A binder to this site on the periplasmic lipoprotein faced a mixed chemical problem. Exposed aliphatic and aromatic side chains on the target's strands lay beside charged residues and loop backbone, so covering the nonpolar surface risked stripping water from polar groups without giving them new partners.

Target sequence: MLNFKSLVLSASALLLLSGCANQNQQMQREAVMERNQAFSVDKVNFVDDMDVLVSDIKLFSENGFLKVMVEFMNADDGKKRDFVYQIEWYDANGQLKESTSWRPKSVIGNQKVKIMEAATMPSIVDYKLIISTKK

Starting nanobody sequence: QVQLQESGGGLVQAGGSLRLSCAASGSISSINPVGWYRQAPGKQRELVAVILLDITNYADSVKGRFTISRDNAKNTVYLQMDSLRPEDTAVYYCNARKGFLLGESYWGQGTQVTVSS

Folding the sequences together gives this model.
Amino acid sequence: MLNFKSLVLSASALLLLSGCANQNQQMQREAVMERNQAFSVDKVNFVDDMDVLVSDIKLFSENGFLKVMVEFMNADDGKKRDFVYQIEWYDANGQLKESTSWRPKSVIGNQKVKIMEAATMPSIVDYKLIISTKK
Amino acid sequence: QVQLQESGGGLVQAGGSLRLSCAASGSISSINPVGWYRQAPGKQRELVAVILLDITNYADSVKGRFTISRDNAKNTVYLQMDSLRPEDTAVYYCNARKGFLLGESYWGQGTQVTVSS
């Protein structure tokens, strides 16, 4: 797959290697990332074609409010990537209740960056992550 | 891919209680919203309750009577239904959302709840 460097990355799956792991550990990491990415693909929308990957999503609840951590990864060896992201927050009926502003991020080659976003309404039980290279 | 199986439905007198179970197979985690929906004859399917992590939301018609909960070790979501009314008679469906809106989700086959007066 071209955007995934021989791996499937159509927002369905992402396989990433992190240096010093042995071959069995690398396979376990790839399986976890593939499951996490495949699970999250319907909640992640890449508006355009880009070389930035979502390598982890974690959900938290704090005082009845949903929080989302997203880890982005730039698997490109030498090139910085600039992008913007937005979180859409949804209620139990699937209705969009609020959105973050578009937030800029940069990630240098072979690095990861984490973001954390929190819903401001306790009725929020779902989210969508929107990622774009264009503002 | 997730398969969902509901159980615990049946016939109960008004004022009684039932506990529904939704057992999941495959990869499900607490990060998916899981919900209970119901459909009475001639009516549209409606939301009853939803759980994500420890966050719960209920339809107004069941607040205070129904409780949704999750046992992650058993990969199961429950709906405790107390103070049942004839209007609660419906087929109850479990749903684990894969994406946005109900059209992109996993559904069980449903379990019948009948509340007699």
């Amino acid at each position: 797959m071209l955007n995934f460097k021989s791996l499937v990355l159509s927002a369905s799956a992402l396989l990433l290697l992190s240096g010093c792991a042995n071959q069995n550990q690398q396979m376990q990491r790839e399986a976890v990332m593939e499951r996490n990415q495949a699970f999250s693909v319907d909640k992640v929308n890449f508006v355009d074609d880009m070389d930035v990957l979502v390598s982890d999503i974690k959900l938290f609840s704090e005082n009845g409010f949903l929080k989302v951590m997203v880890e982005f990864m730039n698997a490109d060896d030498g090139k910085k990537r600039d992008f913007v992201y937005q979180i859409e927050w949804y209620d139990a009926n699937g209705q969009l209740k609020e959105s973050t502003s578009w937030r800029p991020k940069s990630v240098i080659g072979n690095q990861k960056v984490k973001i954390m976003e929190a819903a401001t309404m306790p009725s929020i039980v779902d989210y969508k992550l929107i990622i774009s290279t264009k503002k | 891919q997730v398969q969902l199986q509901e159980s615990g439905g049946g016939l109960v007198q008004a004022g009684g209680s039932l506990r529904l179970s939704c057992a999941a197979s495959g990869s499900i985690s607490s990060i998916n919203p899981v919900g209970w929906y119901r459909q009475a004859p001639g009516k549209q399917r409606e939301l009853v309750a939803v759980i994500l992590l420890d966050i719960t939301n209920y339809a107004d018609s069941v607040k205070g009577r129904f409780t949704i909960s999750r046992d992650n070790a058993k990969n199961t979501v429950y709906l405790q239904m107390d103070s049942l009314r004839p209007e609660d008679t419906a087929v109850y469906y479990c749903n684990a959302r894969k994406g946005f809106l109900l059209g992109e989700s996993y559904w069980g086959q449903g379990t019948q709840v009948t509340v007699s007066s």

Residues were numbered sequentially along each chain, without an antibody numbering scheme. All structures, and all gains, losses or unchanged outcomes, were computational estimates rather than measurements. Each variant was made from the running best, initially the starting nanobody, and compared with it.

R97I+F100V made predicted binding much weaker. In CDR3, Arg97 had formed a salt bridge with target Asp126 and a hydrogen bond to the backbone of target Ala92, while Phe100 had rested against target Asp42, Tyr90, Tyr127 and Lys128. The variant could not be placed reliably, and losing either the charge or the ring may have contributed.

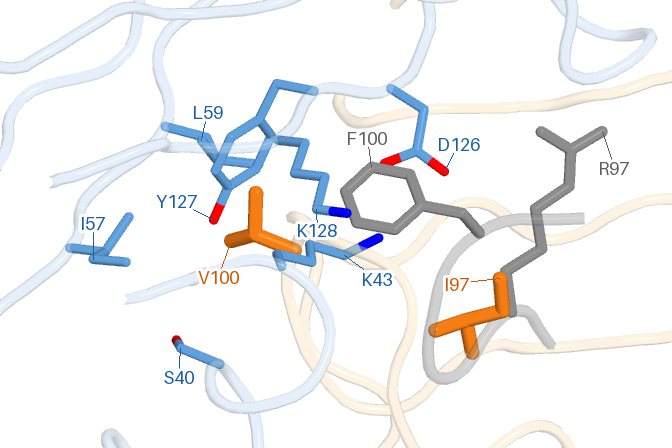
R97I+F100V laid onto the earlier pose, with old side chains gray, new ones orange and target residues, including Asp126, Tyr127 and Lys128, blue. Throughout, dashed lines are the polar contacts of just the one model drawn; the text goes by what most predictions agree on, which may be fewer bonds.

With L52Q+I55Y, predicted binding was also much weaker. In CDR2, Leu52 had covered target Leu66 and Val125, and Ile55 had met target Ser61 and Leu66. No dependable binding geometry emerged, perhaps because a polar amide and a bulky phenol suited this largely aliphatic patch poorly.

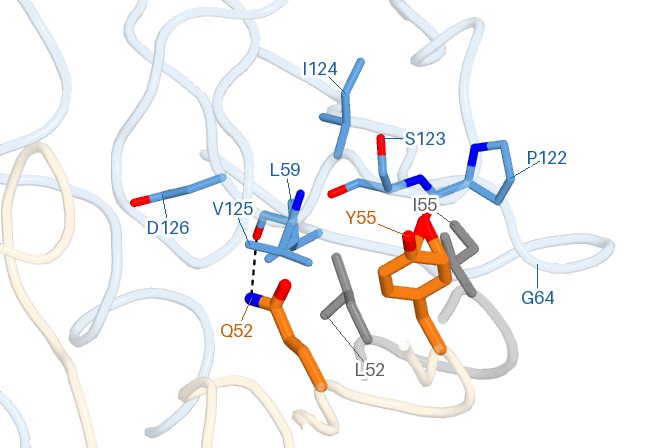
L52Q+I55Y near target Leu59, Gly64 and Val125.

V50D+D54A weakened predicted binding greatly. Binder Val50 had lain against target Ala92 and Val125, and binder Asp54 had hydrogen-bonded to target Ser61. The edits put a charge at a nonpolar contact and removed a hydrogen-bond acceptor, either of which could explain why the variant's placement was uncertain.

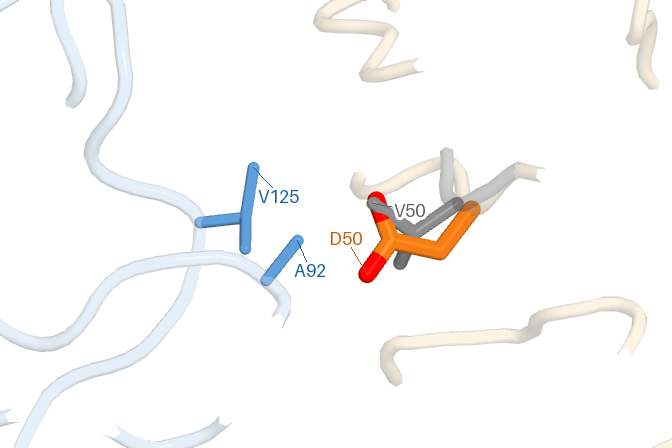
V50D laid onto the earlier pose beside target Ala92 and Val125.

For S27A+V50G, predicted binding was far weaker. Binder Ser27 had made no persistent contact, so the likelier cause was glycine leaving target Ala92 and Val125 without the cover of a side chain. The modelled complex was too uncertain to confirm this.

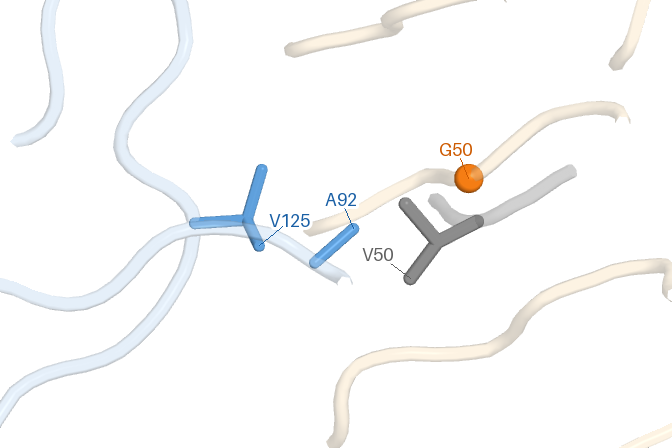
V50G beside target Ala92 and Val125.

L52V+F100Q gave weaker predicted binding. The binder shifted, its shorter Val52 keeping target Val125 but losing target Leu66, and its Gln100 meeting target Val41 in place of the ring's former partners. Less nonpolar surface was probably buried.

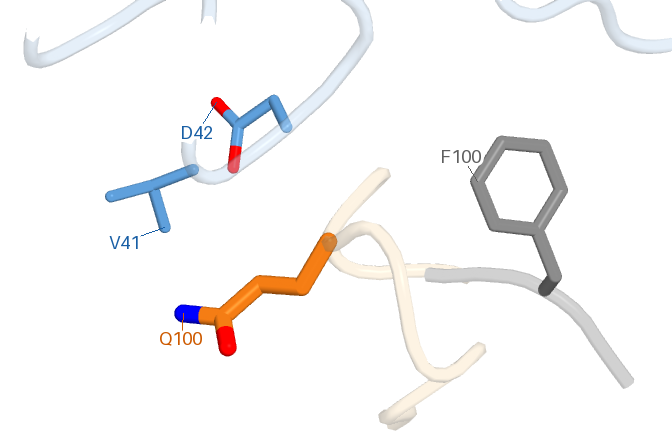
F100Q near target Val41 and Asp42, with the old binder laid onto the new pose.

L52F+E104F led to much weaker predicted binding. Binder Glu104 had only grazed target Asp42, whereas binder Leu52 had fitted against target Leu66 and Val125. A rigid ring may have been too large for the latter site, although no reliable structure was available to show a clash.

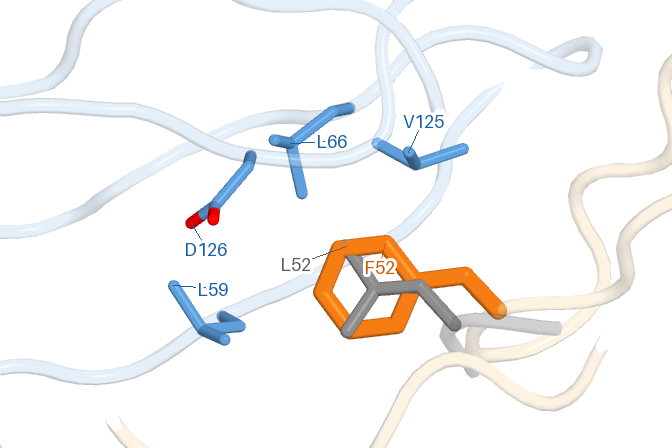
L52F among target Leu59, Leu66, Val125 and Asp126.

After I55F+N57Q+R97D+G99T, predicted binding was far weaker, with no settled orientation. The edits altered side chains that had contacted target Leu66 and Ser123, added bulk at a glycine near target Asp42, and reversed the charge facing target Asp126. Repulsion was plausible but could not be separated from the other changes.

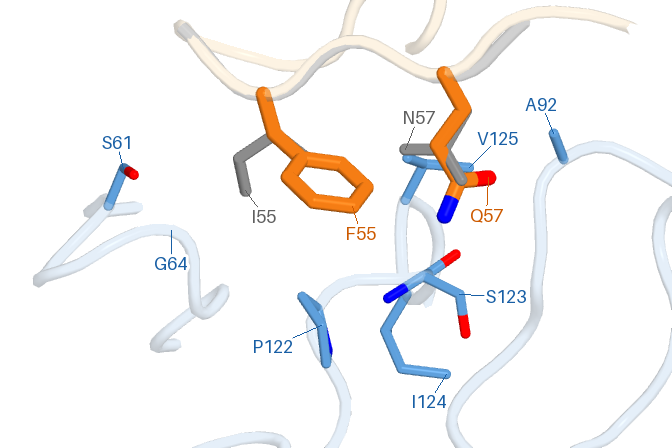
I55F+N57Q laid onto the earlier pose near target Ser61, Ser123 and Val125.

I55H+N57L likewise left predicted binding much weaker. A polar ring replaced the isoleucine beside target Ser61 and Leu66, and a hydrocarbon replaced the amide beside target Ser123. This exchange of polarity may have mismatched both sites, and the binder's position remained unresolved.

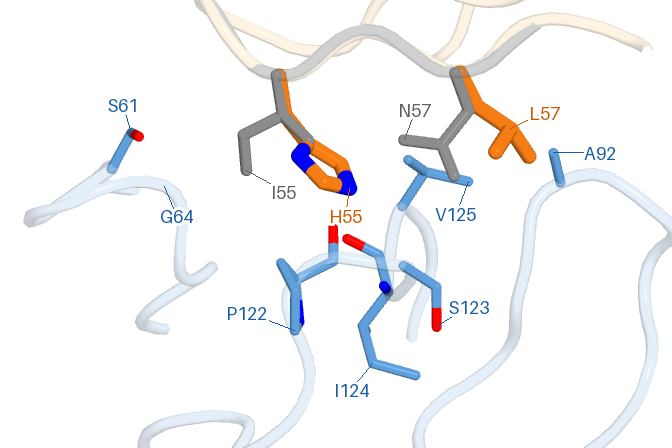
I55H+N57L laid onto the earlier pose near target Ser61, Ala92 and Ser123.

L53V+L101N strengthened predicted binding and became the running best. Binder Val53 kept target Leu59 but gave up target Phe60 and Ser61, while binder Asn101 lost the leucine's contact with target Gly94. The gains appeared in CDR1, where Ile31 reached target Ile57 and made a backbone hydrogen bond to target Tyr127, and Asn32 hydrogen-bonded to target Asp42. The benefit may therefore have been indirect, through better seating of that loop.

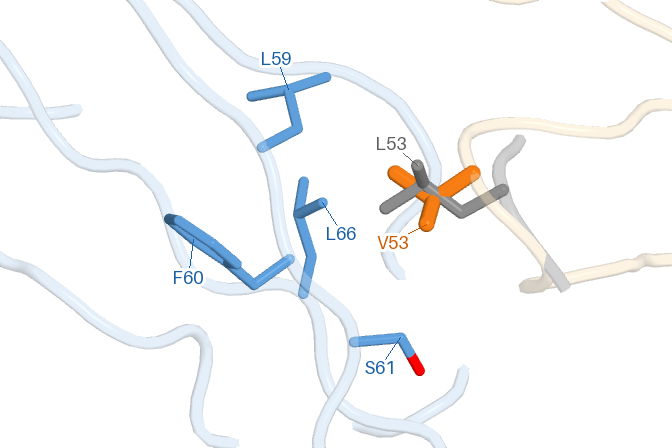
L53V beside target Leu59, Phe60, Ser61 and Leu66.

With S30F+G99Y, predicted binding became weaker. Binder Phe30 only brushed target Leu59, as serine had, and binder Tyr99 made fuller contact with target Asp42 than glycine had. These contacts did not explain the loss, though reduced loop flexibility was a possible cost.

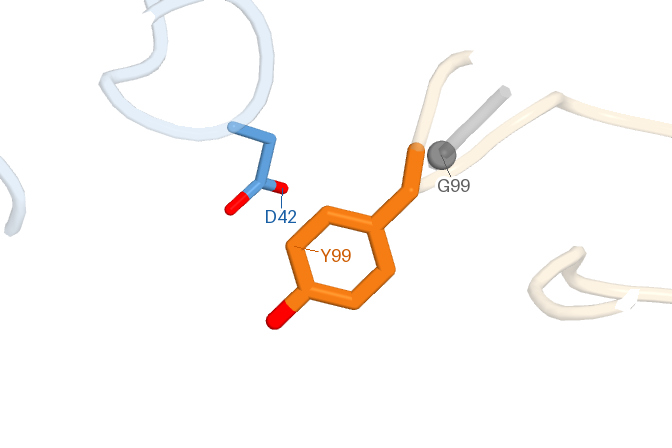
G99Y beside target Asp42.

I28T+N57H+K98F+F100R produced stronger predicted binding, and all four edits were carried forward. Binder Thr28 gained contacts with Ala38 and Phe39 in a target helix, binder His57 retained target Ala92, and binder Phe98 had no lasting partner. Against this, binder Arg100 approached the like charge of target Lys128, and binder Arg97 lost its hydrogen bond to target Ala92. The new helix contacts may have outweighed those costs, but no edit was tested alone.

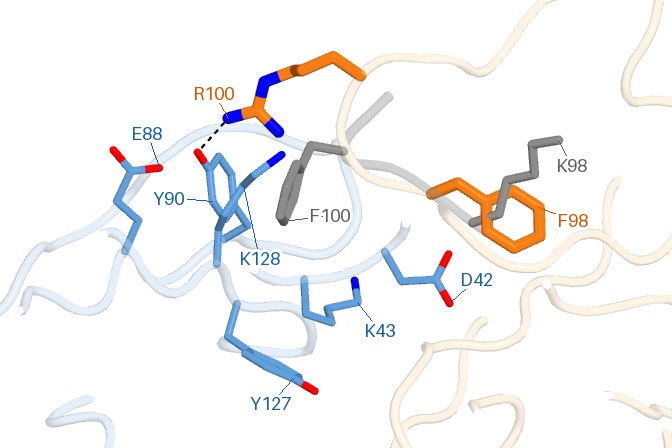
K98F+F100R near target Asp42, Tyr90 and Lys128.

S27R+I31N made predicted binding much weaker. Binder Ile31 had nestled among target Phe39, Ile57 and Leu59, with a backbone hydrogen bond to target Tyr127. Asparagine kept target Leu59 and bonded to the backbone of target Ile57, while binder Arg27 and Arg97 also gained bonds to the target backbone. However, binder Thr28, Leu47 and Leu52 lost contacts, suggesting that the new hydrogen bonds did not repay the lost nonpolar burial.

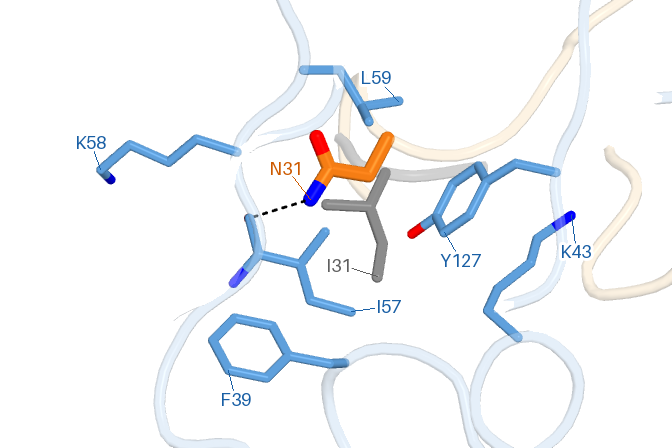
I31N among target Phe39, Ile57, Leu59 and Tyr127.

For T28I+P33I, predicted binding was far weaker, and no trustworthy complex emerged. The edits removed the threonine beside target Ala38 and Phe39 and the proline against target Asp126. Since earlier designs had docked with isoleucine at position 28, losing proline's restraint on the backbone may have mattered more.

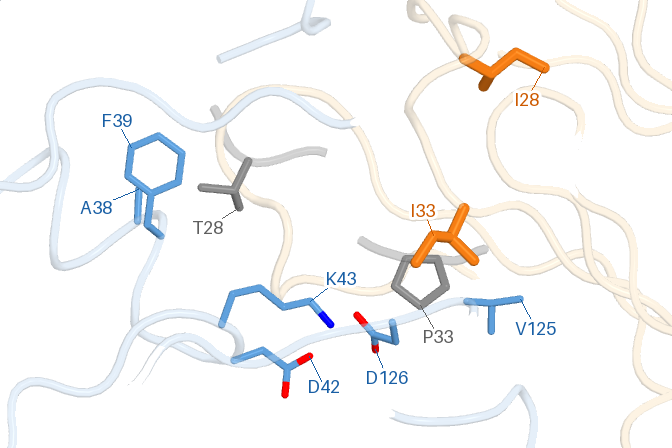
T28I+P33I near target Ala38, Phe39 and Asp126.

L52I+R97N sharply weakened predicted binding. Binder Ile52 retained target Leu59, Leu66 and Val125 but lost target Tyr127. Binder Asn97 skimmed target Lys43, replacing an arginine that had no stable contact in the running best. The pose shifted, and although binder Ile55 gained target Phe65, CDR1 lost contacts with target Phe39, Ile57 and Tyr127. Altered branching at position 52 may have helped unseat that loop.

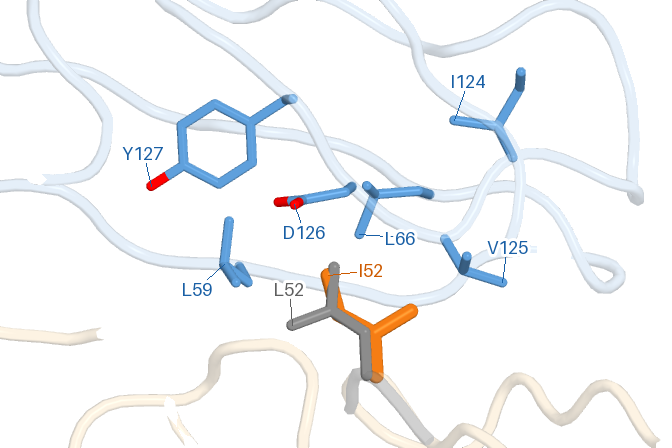
L52I among target Leu59, Leu66, Val125 and Tyr127.

N32D+I55L resulted in weaker predicted binding. Binder Leu55 kept the isoleucine's partners, but binder Asp32 lost a hydrogen bond to target Lys43 and contact with target Asp42, possibly through repulsion between carboxylates. Binder Thr28, Leu52 and Val53 also lost aromatic partners on the target, and a new salt bridge from binder Arg100 to target Asp42 apparently did not compensate.

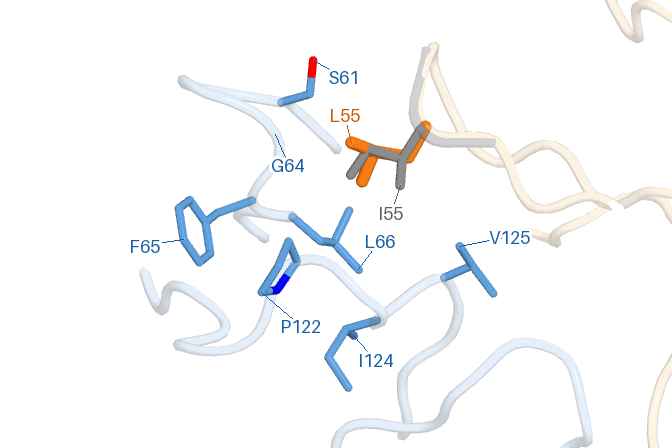
I55L beside target Ser61, Gly64 and Leu66.

With V53I+I55K, predicted binding was much weaker. Binder Val53 had contacted target Leu59 and Phe60, and binder Ile55 had covered target Ser61, Gly64 and Leu66. Extra bulk and a charge that is costly to bury may explain why the variant found no convincing placement.

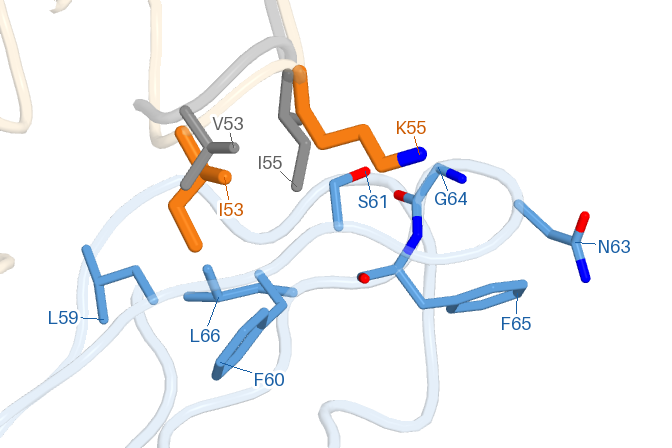
V53I+I55K laid onto the earlier pose near target Leu59, Phe60, Ser61 and Leu66.

R97K+G99E also gave far weaker predicted binding and an uncertain complex. Neither binder residue had held a steady contact in the running best, so lost contacts offered no explanation. The edits may have reshaped CDR3 or brought an acid too near target Asp42 and Asp126.

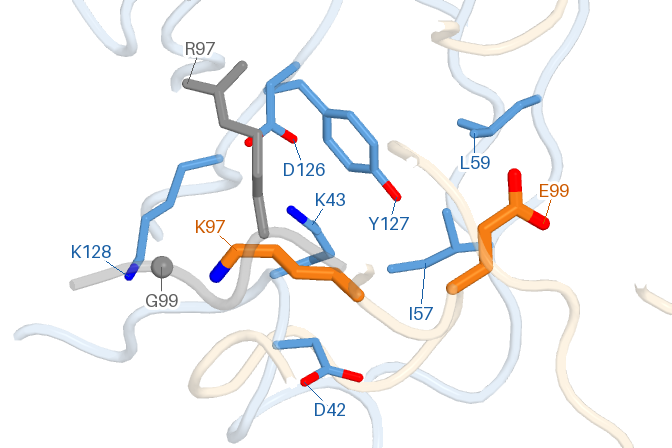
R97K+G99E laid onto the earlier pose near target Asp42, Lys43 and Asp126.

N32S+F98G made predicted binding stronger and was kept. Binder Ser32 gave up the hydrogen bond to target Lys43, and binder Gly98, replacing a ring without a steady partner, lightly touched target Asp42. Elsewhere, binder Gln1 reached target Ala38, binder Thr28 exchanged target Phe39 for Asp42, and binder Arg97 regained its bond to the backbone of target Ala92. Smaller side chains may have let their neighbours settle against the target.

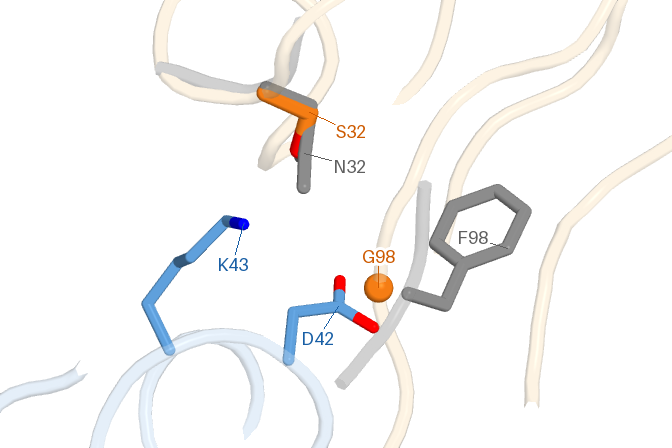
N32S+F98G near target Asp42 and Lys43.

The overall best design thus carried I28T+N32S+L53V+N57H+K98G+F100R+L101N. Its predicted binding was far stronger than that of the starting nanobody, and its interface was modelled with confidence.

Final sequence: QVQLQESGGGLVQAGGSLRLSCAASGSTSSISPVGWYRQAPGKQRELVAVILVDITHYADSVKGRFTISRDNAKNTVYLQMDSLRPEDTAVYYCNARGGRNLGESYWGQGTQVTVSS

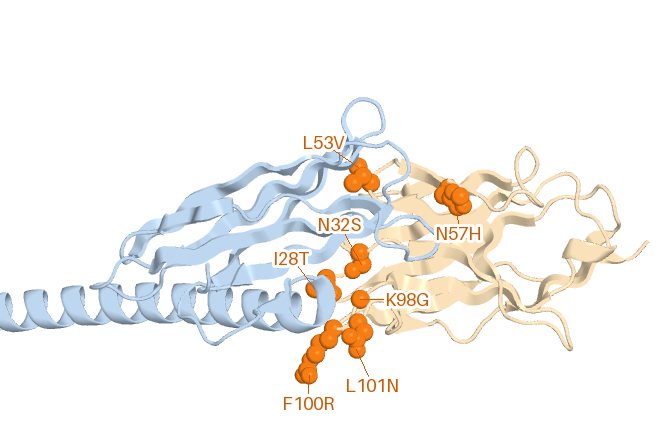
The final complex, with the target pale blue, the binder pale orange and side chains that differ from the start as orange spheres.

Taken together, the predictions favored closely fitting aliphatic side chains over the target's strands. Binder Ile31 covered target Ile57 and Leu59 along with the helix residue Phe39, while binder Leu52, Val53 and Ile55 covered the patch around target Leu59, Leu66 and Val125. Binder Leu47, Val50 and His57 met target Ala92. Around this core, binder Asp54 hydrogen-bonded to target Ser61, and binder Arg97 to the backbone of target Asp91 and Ala92. Target Asp42 took neutral hydrogen-bond partners, namely the binder's Thr28, Tyr106 and Gly99 backbone, and small residues were favored as a pair at binder positions 32 and 98.

The predictions disfavored variants that put polar or charged groups at binder positions 31, 50, 52 or 55, changed the shape of Leu52 or Ile55, removed the side chain of Val50, or replaced Pro33, Arg97 or Gly99. Because every variant combined edits, these preferences remained inferences. The designs that fared best in the predictions kept the aliphatic core and gained contact with the target helix beside it.